Side-chain changes in a minibinder against a Paenibacillaceae NUDIX hydrolase

The target, a NUDIX hydrolase from Paenibacillaceae or possibly one domain of it: MKYRDINNQKYHVLARGVILSDGNLLVAHCKGMDNTFLPGGHVEFKEGMRTTLSREIKEEFGQESIVGEYIGCVEADFELPTTYHQELNHLFRVELPHIDHSINPESQENHLEFYWIRMNDMEQHNLQPYPVREVIQRYFNKEEGPFWESTFEDR

The starting binder, 67 residues long: MTALEELIEAAEALQEFAEDAGGHVSEEVHNLLLKAQTIVDNPDEISDEYKREVAQAQLDFIREAKA

Predicted structure:
């Protein structure tokens, strides 16, 4: 039965880093979950998205980063047993000064792991929210942005 | 803390974990969240011992994921 309490709805604004090296994409995995996702996190009050992204990357794997161009936005929704969620994922190109896709970054947070995947394997690794896969691919293929995609059918 | 308060605190922690996963959680996590809500909806129907047992299961999952 669908939960119907309107006070049990949440909205999220997130900044996400697209980190590419030689056809490889850096992803995060939270231990015990079924998906991968882009590094980054929630934008906090009084903090801009570029600052949020560099802070989250420093917290997650201890590296300084260069937050580059804006790639686009992915709108997504999901349900948990008693809550409904919508989110806006703002994607930025991120450069790491000492990038080496042959070596997975060491996580600074015990519940997270970070590893490189081939661009062709985003679906295989259940990269979520799923519209980020198309956005990243179009960006990598040098299509003209910025991009916007959504999990909503009526977008 | 009361048993109900312990249950709610643990459930909120697990909820945040599940939110970070964008709802892509295992059946185990889904069932733990649902069980917690069922208890919160009917707190007087559930013993303090069982509330704490459910709270501990939620914390054990989080602890294992962070190990």

The target site combines strand residues, including Lys10, Phe78, Leu80, Thr83 and His85, with loop residues, including Lys31 to Asn35, Phe37, Pro81, Thr82, Asn110, His111 and Gln128. All structures and outcomes here are computed predictions, not measurements. Each candidate makes substitutions in the best binder so far, called the incumbent, and is compared with it.

Do His24Gln and Leu34Asp make this binder stickier to the target? Result: No, it is predicted to be less sticky. One substitution alters a loop, and the other puts a charge in place of a hydrophobic side chain on helix 2. Neither this candidate nor the start can be placed reliably on the target, so contacts offer no explanation.

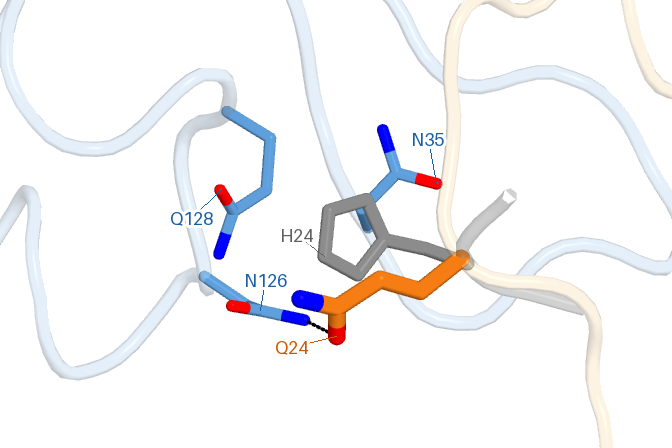
His24Gln with target Asn35, Asn126 and Gln128, showing the old side chain in gray, the new in orange and target residues in blue. The close-ups each come from a single predicted structure, whose polar contacts are dashed; a bond that most other predictions lack is treated as absent in the text.

If Ser26Tyr and Leu33Val were the only differences from the incumbent, would binding remain the same? Result: No, predicted binding decreases. The binder's loop gains an aromatic ring, and helix 2 gains a shorter, branched residue. How the two proteins meet remains uncertain.

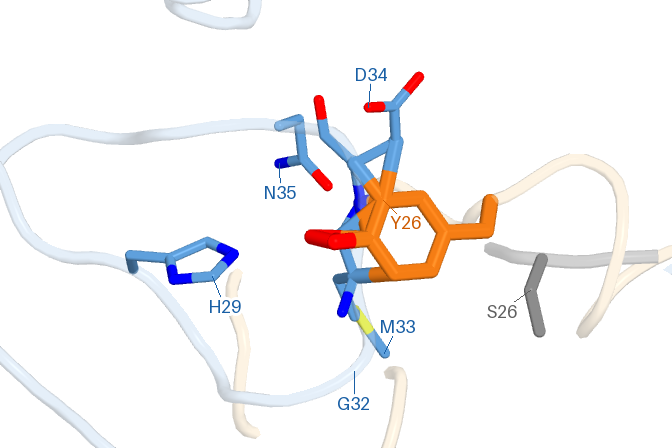
Ser26Tyr with target Gly32, Met33 and Asp34.

Do Glu19Ile and Leu33Tyr reduce how well the binder holds on? Result: Yes, the modelled hold is reduced. Helix 1 trades an acid for a branched hydrocarbon, while helix 2 takes on a larger ring. Again there is no dependable pose to interpret, and the start remains the incumbent.

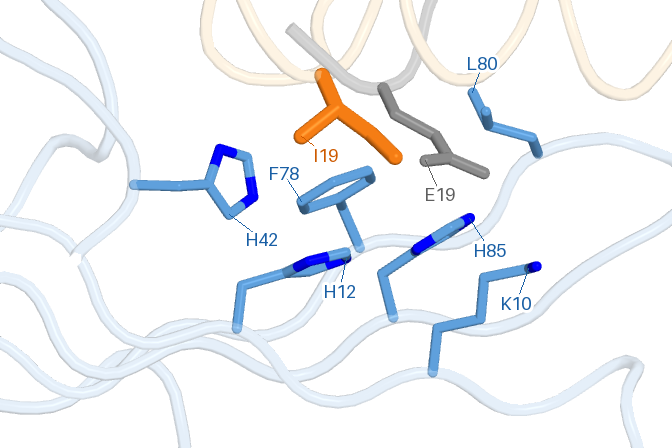
Glu19Ile with target His12, Phe78 and His85.

Is the candidate with Glu19Ala and Lys66Thr an improvement for binding? Result: Yes, a large predicted improvement, and it becomes the incumbent. The binder now settles into a defined position, with Ala19 on helix 1 against target Phe78 and His85, and Thr66 on helix 3 against target His111. A small methyl group plausibly fits the first two rings better than a long, charged glutamate, although neither substitution is tested alone.

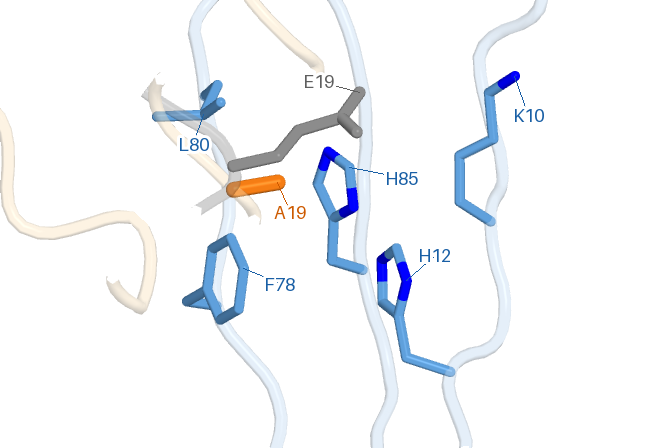
Glu19Ala with target Phe78, Leu80 and His85.

Is the effect of Gly22Glu and Leu34Lys on affinity positive, negative or null? Result: Negative, by prediction. In the binder's loop, Gly22 only grazes target Met33 and Phe78. Glutamate forms a salt bridge with target Arg16 and meets Phe37, Gln128 and Pro129, but lies near the like charge of target Glu87. Meanwhile, lysine gives up most of binder Leu34's contact with target Pro81. Repulsion or lost packing could outweigh the salt bridge.

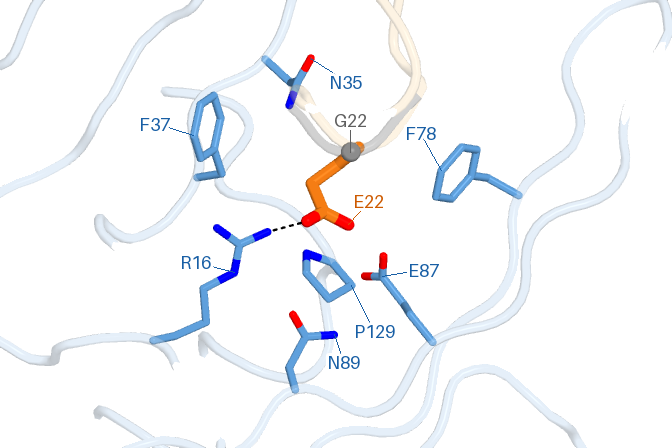
Gly22Glu with target Arg16, Phe37 and Glu87.

Would Gln15Asp give a stronger or weaker binder? Result: Much stronger in the model, and it is carried forward. On helix 1, Gln15 hydrogen-bonds to target Thr83 and His85. Aspartate keeps both bonds, adds one to target Thr82, and shifts its packing from Thr83 to Thr82. A short side chain ending in a carboxylate seems well matched to this cluster of hydrogen-bond donors.

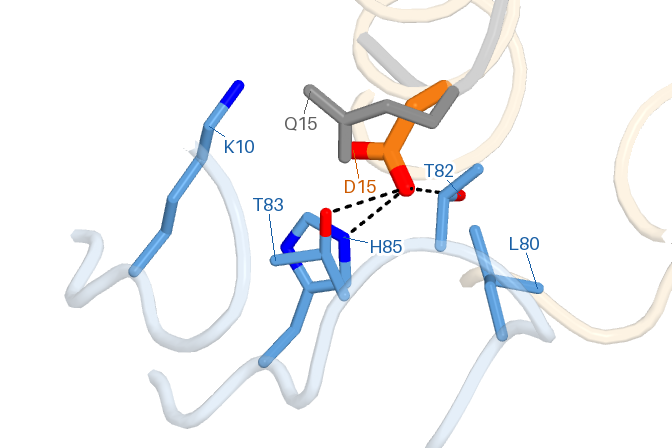
Gln15Asp with target Thr82, Thr83 and His85.

Do Val25Pro and Thr66Lys make the binder stickier? Result: Yes, it is predicted to be stickier, and both join the incumbent. Proline rests on target Met33 and Leu80 as valine does, and may stiffen the binder's loop, where His24 gains a backbone hydrogen bond to target Asn35. Lys66, the starting residue restored, keeps the contact with target His111 and adds a backbone hydrogen bond to target Asn110. Either substitution could be responsible.

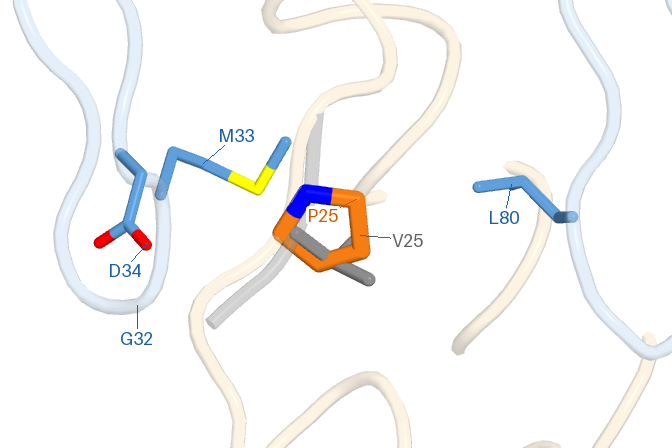
Val25Pro with target Met33 and Leu80.

If only Asp15Asn and Ala19Ser were introduced, would binding stay the same? Result: No, computed binding decreases. Asparagine still hydrogen-bonds to target Thr82, Thr83 and His85, but lacks aspartate's charge and its packing against Thr82. Serine retains alanine's contacts with target Phe78 and His85 while bringing a hydroxyl beside those rings. The cost may lie in the lost charge, the added polarity or both.

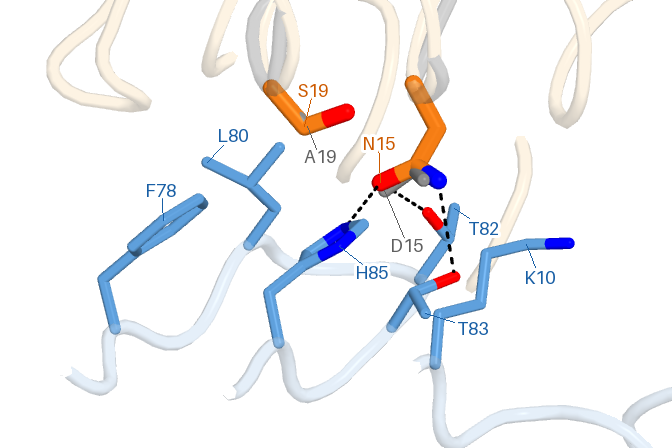
Asp15Asn and Ala19Ser with target Phe78, Thr82, Thr83 and His85.

Do Glu12Asp and His24Gln loosen the binder's hold? Result: No, the predicted hold is about the same, and the incumbent stays. On helix 1, position 12 exchanges a glancing contact with target Arg4 for a salt bridge with target Lys10. Gln24 preserves histidine's contacts with target Asp34, Asn35 and Gln128 and adds a hydrogen bond to Asn126. Such polar links may only repay the cost of displacing water.

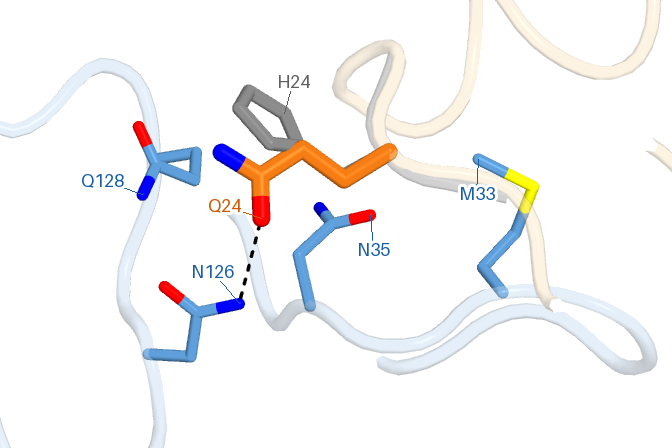
His24Gln with target Asn35, Asn126 and Gln128.

Is the candidate with Ala11Arg and Ala65Gly an improvement? Result: No, it is a step backward in predicted binding. On helix 1, arginine turns a faint contact with target Thr82 into packing and hydrogen bonds involving Thr82 and Thr83. On helix 3, however, glycine loses alanine's backbone hydrogen bonds with target Lys31 and His111 and most of its packing on Lys31. Binder Lys66 also loses its bond to target Asn110. Flexible glycine may fray the helix end, though a cost from arginine cannot be excluded.

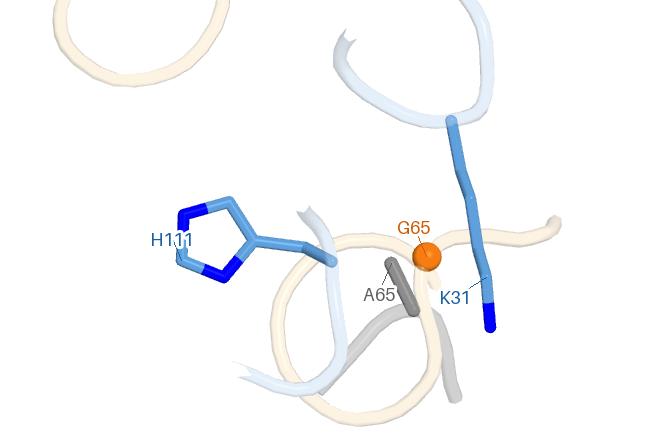
Ala65Gly with target Lys31 and His111.

Is the effect of Glu5Gln and Leu33Ala on affinity positive, negative or null? Result: Negative in the model. Position 5 on helix 1 makes no lasting target contact either way. Binder Leu33 spans target Leu80, Pro81 and Thr82, whereas alanine reaches only the first two, and contacts along helix 1 rearrange. Thinner hydrophobic coverage is the likelier cause.

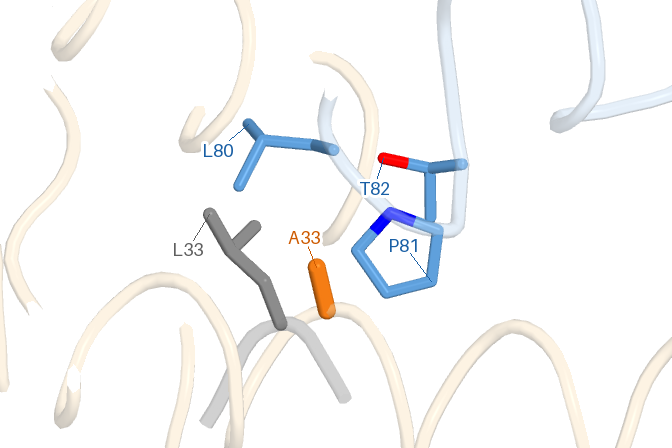
Leu33Ala with target Leu80, Pro81 and Thr82.

Would Asp15Glu with His24Gln give a stronger or weaker binder? Result: Far weaker, by prediction. Gln24 again adds a bond to target Asn126. Glu15 keeps the charge and bonds to target Thr82 and Thr83, now including their backbones, but loses His85. Binder Leu33 also comes away from target Leu80 and Thr82, and binder Leu34 from target Pro81. The acid's extra methylene may push the binder out of register.

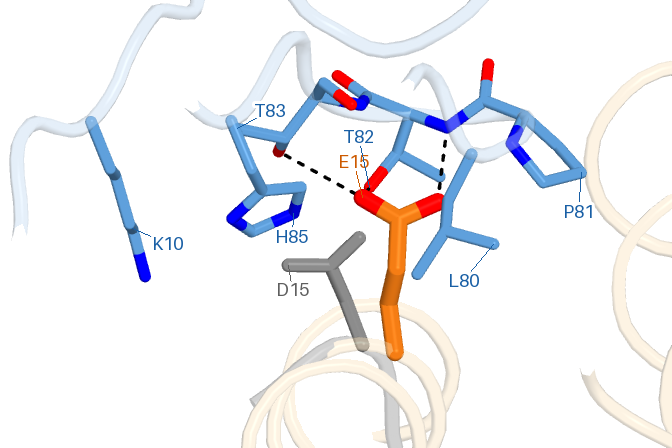
Asp15Glu with target Thr82, Thr83 and His85.

Does Gly22Leu make the binder stickier? Result: No, it is predicted to be less sticky. In the incumbent, glycine lightly brushes target Asn35, Phe37 and Gln128. Leucine presses against target Phe37, Gln128 and Pro129, but binder His24 loses its backbone bond to target Asn35. The loop may depend on glycine's small size or unusual backbone freedom.

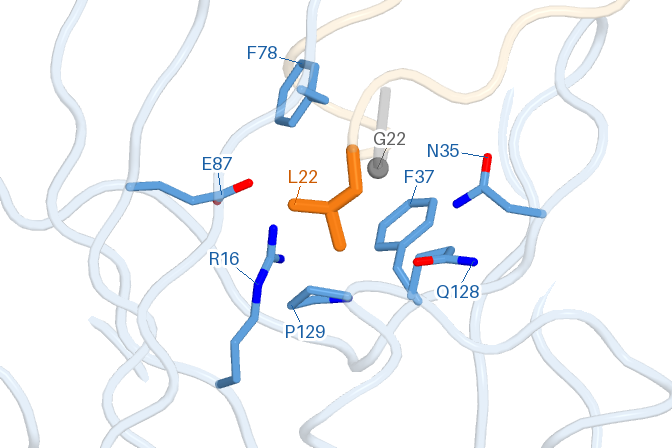
Gly22Leu with target Phe37, Gln128 and Pro129.

If Ala19Trp and Glu64Gln were the only changes, would binding remain the same? Result: No, it is expected to decrease. Tryptophan keeps alanine's contacts with target Phe78 and His85 and extends to His12 and His42. On helix 3, position 64 loses only a marginal contact with target Lys31. Crowding by the large ring is plausible, but the contacts alone do not explain the decline.

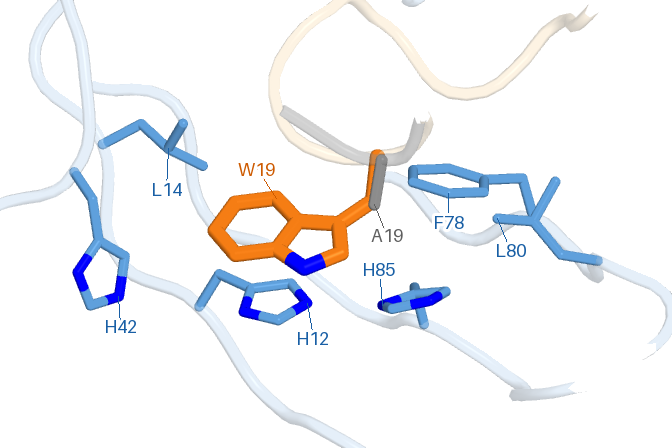
Ala19Trp with target His12, His42, Phe78 and His85.

Do Ala19His and Gln37Asp reduce the binder's hold? Result: Yes, the computed hold is reduced. Histidine stays against target Phe78 and His85 and adds hydrogen bonds to target His12 and Glu87. On helix 2, Gln37 covers target Pro81 and Thr82, while the shorter aspartate meets only Pro81. Burying a polar ring or losing that packing may cost more than the new bonds provide.

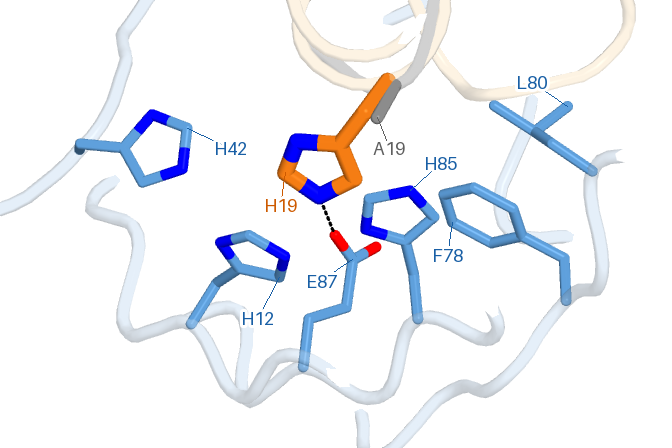
Ala19His with target His12, Phe78, His85 and Glu87.

Is the candidate with Glu5Val and Leu33Lys an improvement? Result: No, predicted binding takes a large step backward. Binder position 5 still has no stable target contact. Of leucine's partners, target Leu80, Pro81 and Thr82, lysine retains only Pro81. The bonds from binder Asp15 to target His85 and from binder His24 to target Asn35 also disappear. A charge on this largely nonpolar patch probably unsettles the wider interface.

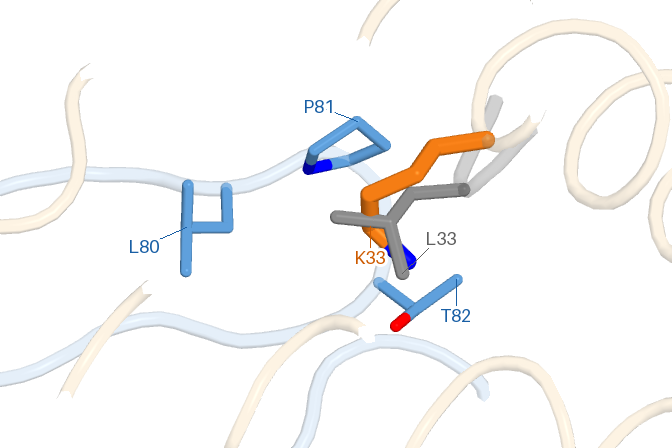
Leu33Lys with target Leu80, Pro81 and Thr82.

Is the effect of His24Gln alone on affinity positive, negative or null? Result: Essentially null in the model, so histidine stays. Both residues make backbone hydrogen bonds to target Asp34 and Asn35 and lie against Asn35 and Gln128. Glutamine's extra bond to target Asn126 brings no evident benefit. This points to Asp15Glu as the source of the large loss when the two are paired.

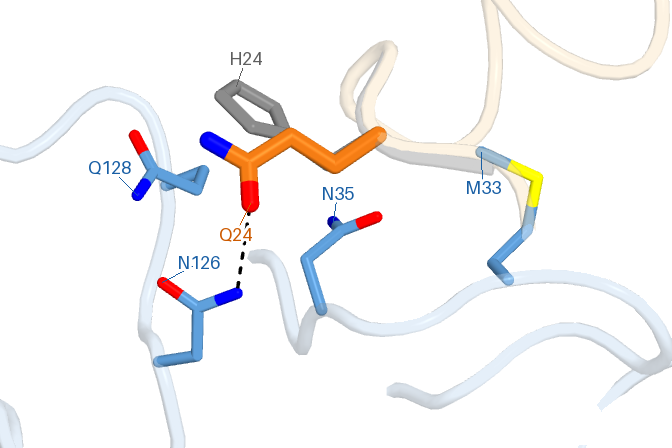
His24Gln with target Met33, Asn35, Asn126 and Gln128.

Would Leu4Asn with Leu34Phe give a stronger or weaker binder? Result: Neither; predicted binding is comparable, and the incumbent stays. Position 4 on helix 1 has no persistent target partner before or after. At binder position 34, phenylalanine lies against target Pro81 just as leucine does, suggesting that either hydrophobic side chain serves.

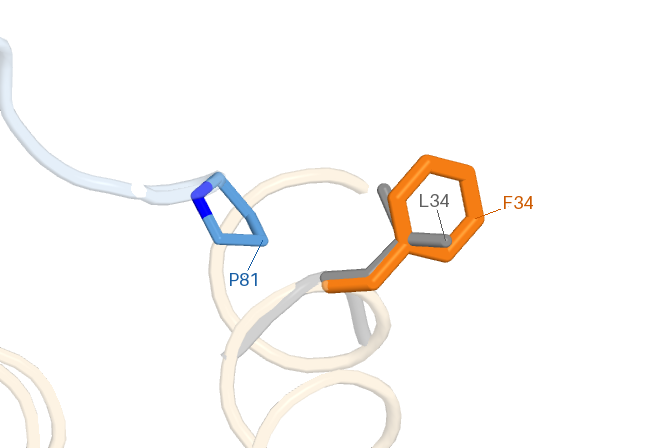
Leu34Phe with target Pro81.

Does Gly22Tyr make the binder stickier? Result: No, it is modelled as less sticky. Where glycine hardly meets the target, tyrosine contacts target Ala76, Phe78, Glu87, Gln128 and Pro129 and hydrogen-bonds to the backbone of Asp77. Binder His24 gains a bond to target Asn126 but loses its backbone bond to Asn35. As with leucine, making room for a side chain appears to disturb the loop.

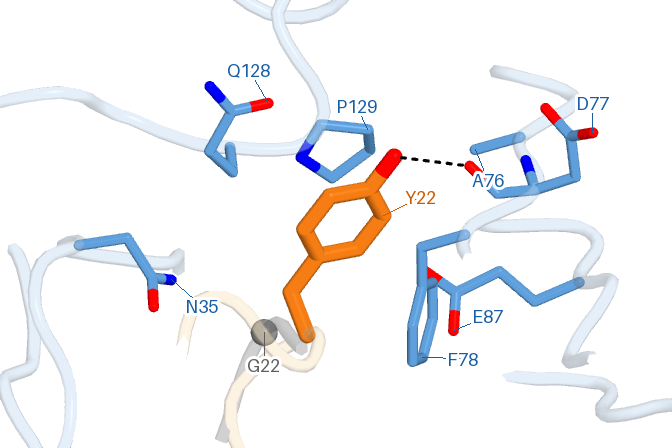
Gly22Tyr with target Asp77, Phe78, Glu87 and Gln128.

The best design overall carries Gln15Asp, Glu19Ala and Val25Pro, and is predicted to bind far better than the start: MTALEELIEAAEALDEFAADAGGHPSEEVHNLLLKAQTIVDNPDEISDEYKREVAQAQLDFIREAKA

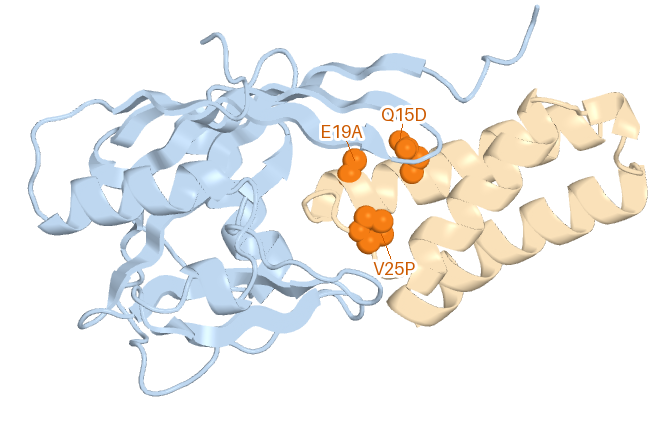
The final complex, with the target in pale blue, the binder in pale orange and the side chains that differ from the start as orange spheres.

On the binder's first helix, the predictions favor short side chains. Aspartate at 15 links target Thr82, Thr83 and His85, where the longer glutamine and glutamate fare much worse. Alanine at 19 suits target Phe78 and His85. Candidates with larger residues there all rank lower, although each carries a second substitution.

On helix 2, the predictions favor hydrophobic cover around target Pro81, with leucine at binder position 33 and leucine or phenylalanine at 34. In the binder's loop, they favor glycine at 22, histidine or glutamine at 24, and proline at 25, the last tested only alongside the return of Lys66. At the end of helix 3, they favor keeping the backbone bonds from Ala65 and Lys66 to target Lys31, Asn110 and His111.

The predictions argue against charges at binder positions 33 and 34, a shortened side chain at 33, bulk at 19 or 22, and probably glycine at 65. Extra contacts repeatedly fail to raise predicted affinity, especially when they come at the expense of existing packing or backbone hydrogen bonds.